The target is a DOMON domain-containing protein from Nitrosomonas: MKKLYLFVLLSLFSITSQAAGQFDGIYMISINGSVTNYVTLHENANTSQMIAAIIDPDPDTTWMALSGTRIGNTATFATIAGASAMDISLNIRADFNSNNPNPTATIISCVDGVNYSCRFPAGTTLNMIKIF

The starting binder is an antibody Fv: VH: EVQLVESGGGLVQPGGSLRLSCAASGYISSRLSYNWVRQAPGKGLEWVGWIRRRSGAKTYAADFKRRFTFSLDTSKSTAYLQMNSLRAEDTAVYYCAKMEFPSIVSDREFDVWGQGTLVTVSS VL: DIQLTQSPSSLSASVGDRVTITCSASQDKPYTLNWYQQKPGKAPKVLIYFASFLESGVPSRFSGSGSGTDFTLTISSLQPEDFATYYCQQEFLLPWTFGQGTKVEIK

The site combines strands and loops. It includes an acidic loop carrying D56, D58 and D60, a stretch from I31 to N37, nonpolar M86, I88 and L90, and a segment from D112 to P121 that contains R119 and F120. Initially, the heavy chain (HC) meets the acidic loop and runs its CDR-H3 alongside S117, while the light chain (LC) lies against S34, V35 and F120.

Binder residues are marked HC or LC and numbered sequentially along each chain; unmarked residues are the target's. All structures and binding outcomes here are computed predictions, not measurements.

The first mutant changes HC P to W at position 102 and HC F to D at position 110. Checked in silico, it looks like a wash. The tryptophan covers P57, D58 and P59, where proline only grazed the target, and the aspartate trades packing on R119 for a salt bridge. However, HC Y27 leaves N115 and HC F101 leaves D58, so gains and losses may cancel. The starting design remains the incumbent, the best so far.

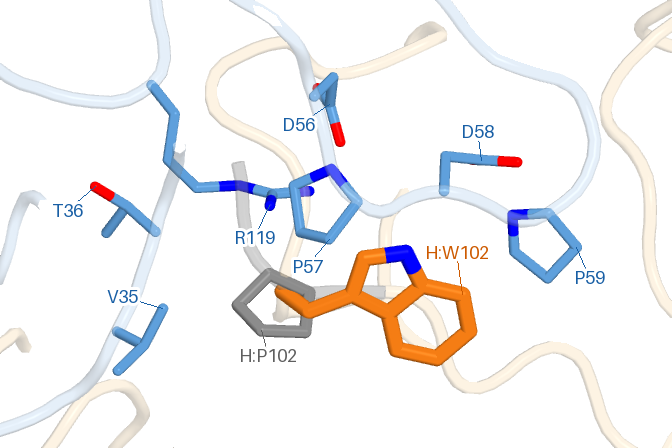
HC P to W at position 102 near P57, D58 and P59, with the old side chain gray, the new one orange and target residues blue. Throughout, dashed lines are the polar contacts of just the one model drawn; the text goes by what most predictions agree on, which may be fewer bonds.

Once HC D to F at position 107 and LC E to R at position 55 are made, the binder is predicted to grip far more loosely than the incumbent. HC D107 made a backbone-mediated hydrogen bond with S117, while LC E55 had no steady contact. The mutant has no reliable placement on the target. Replacing two acids with a ring and a base may suit the region around positively charged R119 poorly.

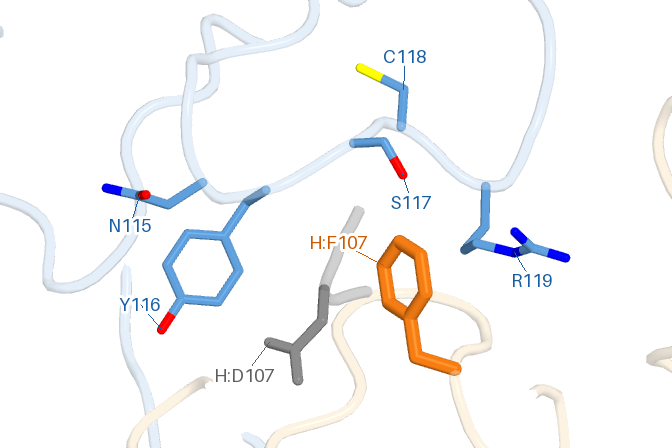
HC D to F at position 107, overlaid on the incumbent's pose beside Y116, S117 and R119.

With the incumbent as the baseline, HC S to G at position 103 plus LC P to G at position 30 lowers predicted affinity. The serine hydrogen-bonded to D56 and the proline rested on V35. Glycine removes both side chains and makes loops more flexible, but the mutant's pose is too uncertain to show which change matters.

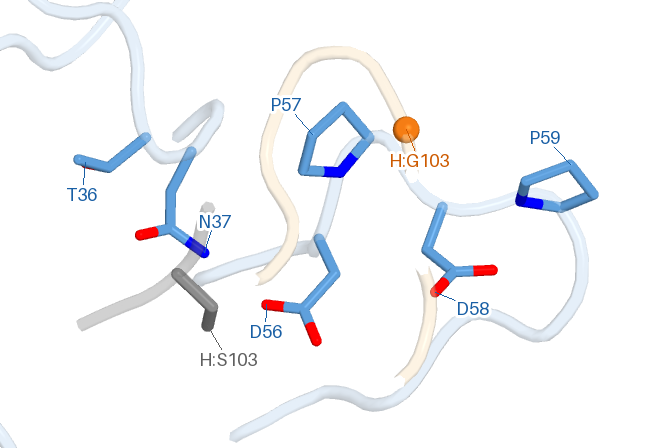
HC S to G at position 103, superimposed on the incumbent's pose near N37 and D56.

Next come four HC mutations: S to I at position 29, S to M at 30, I to Q at 104 and S to L at 106. In silico, this looks like a major downgrade, with no dependable pose. The first two serines only brushed Y116, but HC I104 lay against N37 and HC S106 bonded to S117 through both backbone and side chain. Leucine lacks that hydroxyl, and glutamine puts a polar group near a nonpolar patch; either could contribute.

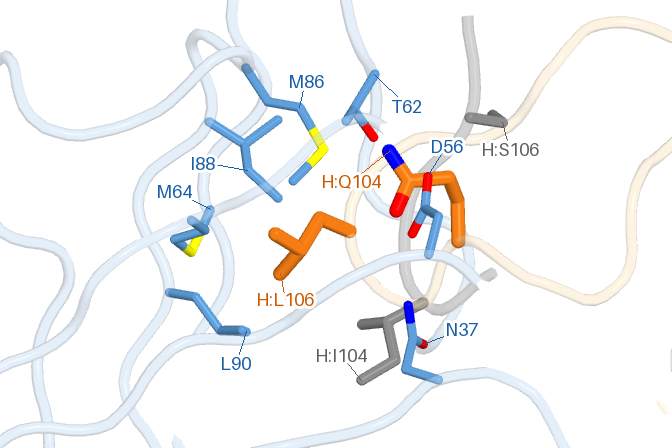
HC I to Q at position 104 and S to L at 106, overlaid on the incumbent's pose with N37, M86, I88 and L90.

With LC Y to D at position 31 and LC F to S at position 50, the expected grip is much looser. LC Y31 had a backbone hydrogen bond with S34, and LC F50 covered S34, T36 and F120 while bonding to N32. No clear binding position emerges, plausibly because small polar residues cannot replace the surface of aromatic rings.

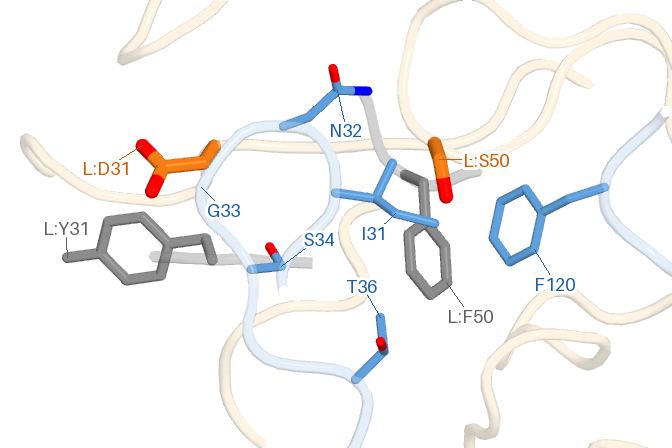
LC Y to D at position 31 and F to S at 50, with N32, S34, T36 and F120.

Against the same baseline, HC S to D at position 103 and LC T to H at position 32 sharply lower predicted affinity. The threonine had only glanced off S34, whereas the serine bonded to D56. An aspartate there could repel D56, although the mutant's placement is unresolved and the histidine may share responsibility.

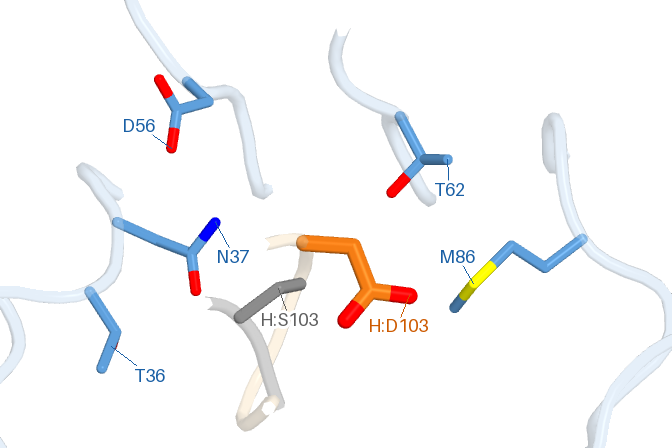
HC S to D at position 103, shown with N37, D56 and T62.

HC R to M at position 54 with LC F to W at position 53 looks like a steep downgrade in silico. The arginine sat lightly against D60 and T61, and the phenylalanine nestled among I31, F120, P121 and T124. Tryptophan may be too large for that spot, and methionine removes a positive charge near the acidic loop. Without a trustworthy pose, both remain guesses.

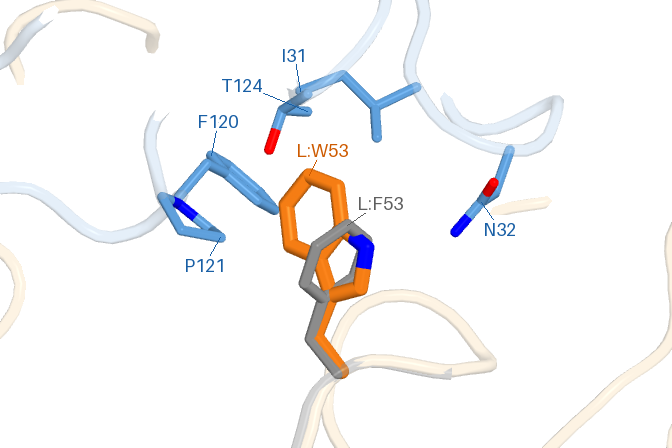
LC F to W at position 53, placed on the incumbent's pose among I31, F120, P121 and T124.

Once HC D to N at position 107 and LC F to H at position 53 are made, the binder is expected to hold far more weakly. The model cannot settle on a pose, even though both mutations roughly preserve shape. Asparagine removes the charge beside S117, and histidine brings polarity to the I31 and F120 patch, so shape alone seems insufficient at one or both positions.

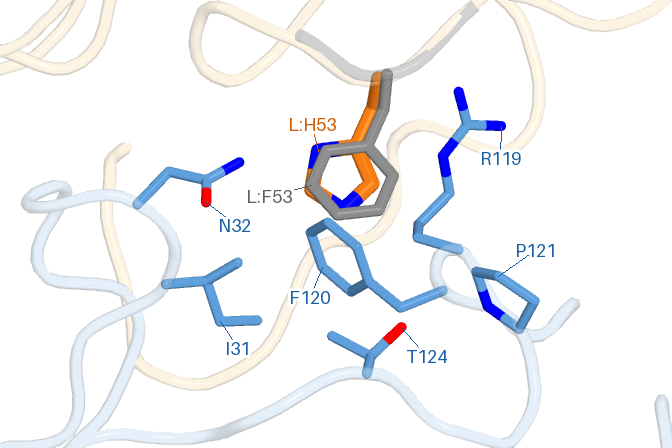
LC F to H at position 53, overlaid on the incumbent's pose near I31, F120 and P121.

Relative to the incumbent, HC F to R at position 101 and HC F to Y at position 110 raise predicted affinity. The old rings lay on D58 and R119 respectively, yet the new residues only skim P57 and R119. HC V105 gains a backbone hydrogen bond with T62, while HC S55 loses its bond to D60. These contacts do not explain the improvement well, though extra positive charge may suit the acidic loop. Both mutations carry forward in the new incumbent.

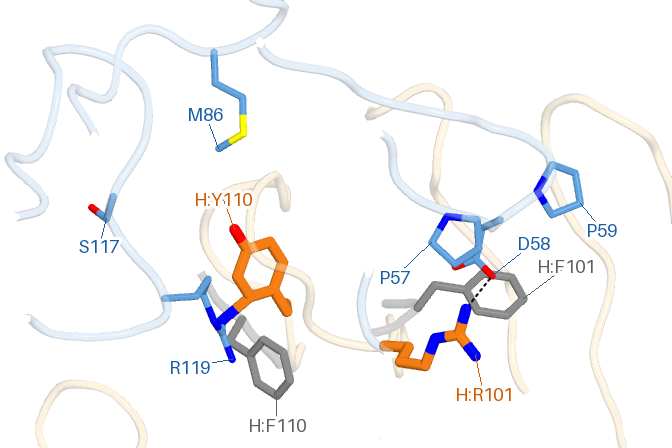
HC F to R at position 101 and F to Y at 110, with P57, D58 and R119.

The next mutant changes HC S to T at position 29, R to S at 54, S to G at 103 and R to K at 108. Checked in silico, it looks like an upgrade. In the incumbent, HC R108 only grazes V114 through S117; lysine lies along that stretch and hydrogen-bonds to the backbone of G113, V114 and N115. HC S54 replaces a salt bridge to D60 with a hydrogen bond, HC T29 just reaches Y116, and HC G103 gives up the bond to D56, which is evidently dispensable here.

The lysine's fit is an appealing explanation, but no mutant isolates it. All four mutations join the incumbent.

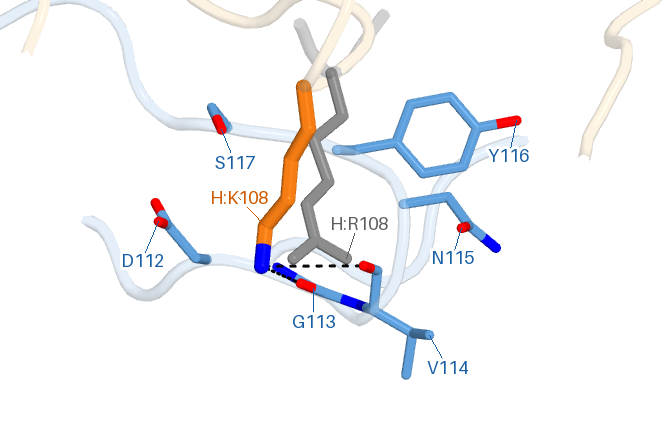
HC R to K at position 108 alongside G113, V114, N115, Y116 and S117.

After LC F to N at position 50 and LC S to N at position 52, the predicted grip is looser. LC N50 hydrogen-bonds to S34 but abandons the ring's packing on T36 and F120, and HC I104 also loses F120. LC position 52 has only marginal contact with N32 either way. The polar bond seems a poor exchange for covering a hydrophobic surface.

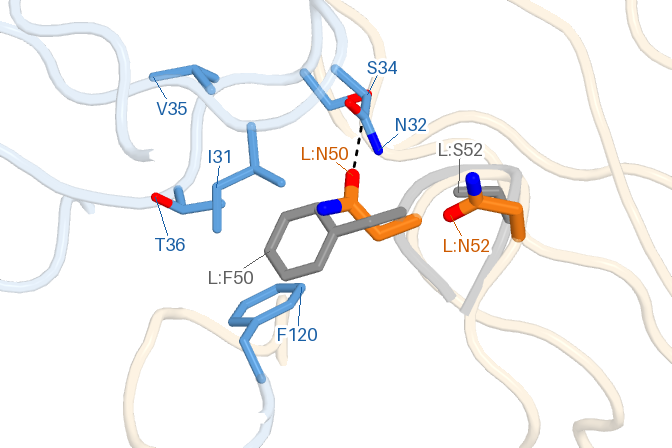
LC F to N at position 50 and S to N at 52, near N32, S34, T36 and F120.

With the incumbent as the baseline, HC L to F at position 32 and HC S to Y at position 33 reduce predicted affinity. Neither original residue had a steady contact, and the phenylalanine finds none. The tyrosine packs against D58 and hydrogen-bonds to it, but HC I104 comes away from L90 and F120, and HC K108 loses its bond to V114. The added bulk may displace CDR-H3.

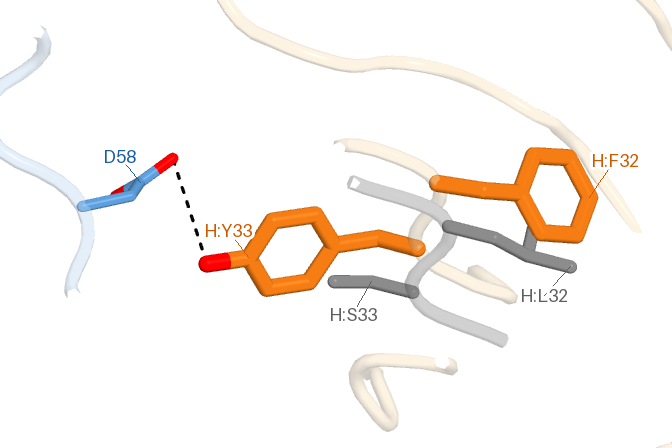
HC L to F at position 32 and S to Y at 33, shown with D58.

Pairing HC S to Y at position 33 with LC K to I at position 29 looks like a large downgrade in silico. The tyrosine again bonds to D58, while the isoleucine loses the lysine's faint contact with G33. HC I104 again leaves F120 and HC K108 loses its V114 bond. The repetition suggests the tyrosine disturbs CDR-H3, though the contacts do not clearly explain the greater drop.

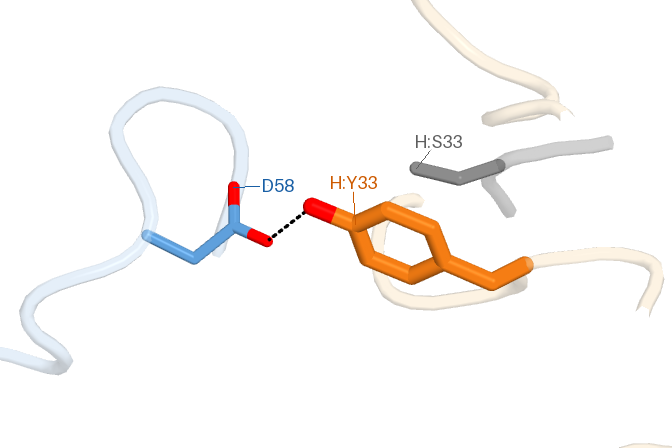
HC S to Y at position 33, with D58 drawn.

Once HC P to G at position 102, HC D to F at 107, LC Y to D at 31 and LC F to L at 92 are made, the modelled grip is far weaker, and no convincing pose remains. In the incumbent, the proline rests on R119, the aspartate skirts N115 through S117, the tyrosine bonds with S34 and the phenylalanine covers V35. The mutations at HC 107 and LC 31 have both appeared in earlier losers, but their individual costs are unknown.

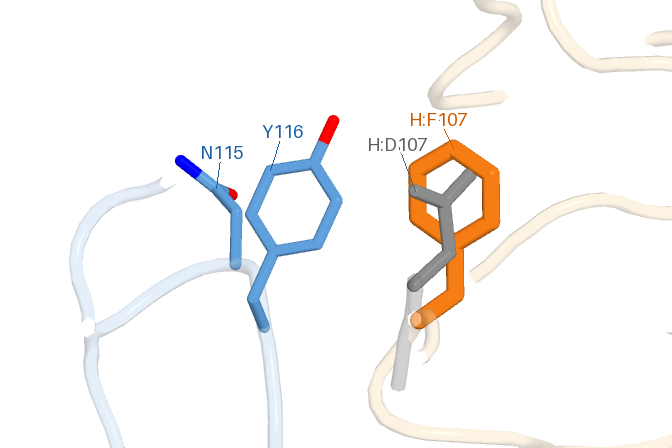
HC D to F at position 107, beside N115 and Y116.

Compared with the incumbent, HC S to N at position 54, HC I to D at 104, HC S to V at 106 and LC Y to T at 31 greatly lower predicted affinity, leaving the placement uncertain. The original residues engaged D60, the L90, F120 and L126 cluster, S117 and S34, respectively. Burying aspartate in that oily cluster is a likely cost, though three other changes come with it.

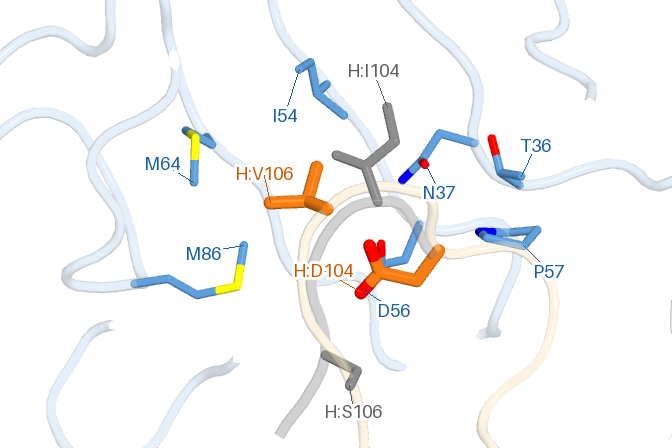
HC I to D at position 104 and S to V at 106, superimposed on the incumbent's pose near N37, I54 and M64.

HC S to I at position 106 with LC F to R at position 53 looks like a severe downgrade in silico. The isoleucine keeps the serine's backbone bond to S117 and its packing on R119. The arginine forms a salt bridge with D112 but leaves I31 and F120, and HC I104 shifts off L90 and L126. Lost nonpolar packing probably outweighs the new charge pair.

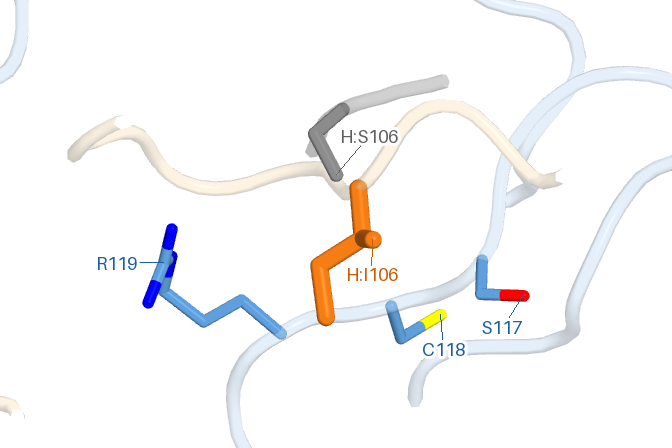
HC S to I at position 106, next to S117, C118 and R119.

The best design overall carries HC T29, S54, R101, G103, K108 and Y110, with the LC unchanged: VH: EVQLVESGGGLVQPGGSLRLSCAASGYITSRLSYNWVRQAPGKGLEWVGWIRRSSGAKTYAADFKRRFTFSLDTSKSTAYLQMNSLRAEDTAVYYCAKMERPGIVSDKEYDVWGQGTLVTVSS VL: DIQLTQSPSSLSASVGDRVTITCSASQDKPYTLNWYQQKPGKAPKVLIYFASFLESGVPSRFSGSGSGTDFTLTISSLQPEDFATYYCQQEFLLPWTFGQGTKVEIK

It is predicted to bind far better than the starting design, and its modelled interface is moderately confident.

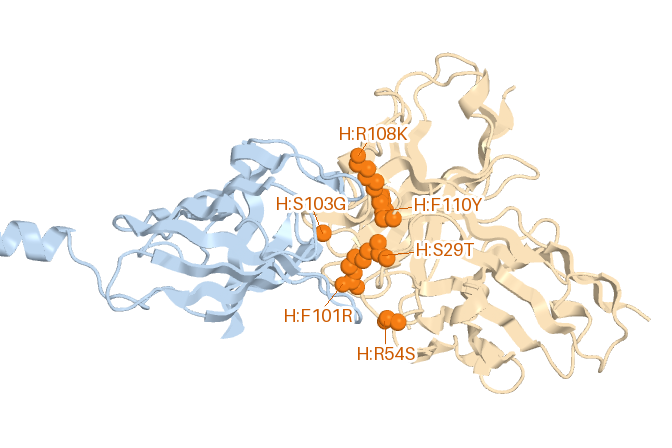
The final complex, with the target pale blue, the binder pale orange and side chains that differ from the start as orange spheres.

The predictions favor a binder anchored by CDR-H3, with aliphatic HC I104 against L90, F120 and L126, and HC V105 against M86 and I88. Small HC S106 and long, basic HC K108 make backbone bonds with S117 and N115. The acidic loop suits basic and hydroxyl side chains: HC R31 at D56, HC R52 and S54 at D60, and HC R101 beside P57 and D58. R119 is met by HC Y110, LC Y49 and a salt bridge from LC E55. LC F50 and F53 supply nonpolar rings around F120, while LC Y31 and F92 sit at S34 and V35.

Since mutations always came in groups, the cautions are inferences. The predictions disfavor polar or charged replacements at HC 104 and LC 50, an acid at HC 103, and added bulk at HC 33 or 106. Every mutant replacing HC D107, LC Y31 or LC F53 also fared much worse. Above all, they argue against gaining a hydrogen bond or salt bridge at the expense of the packing around F120.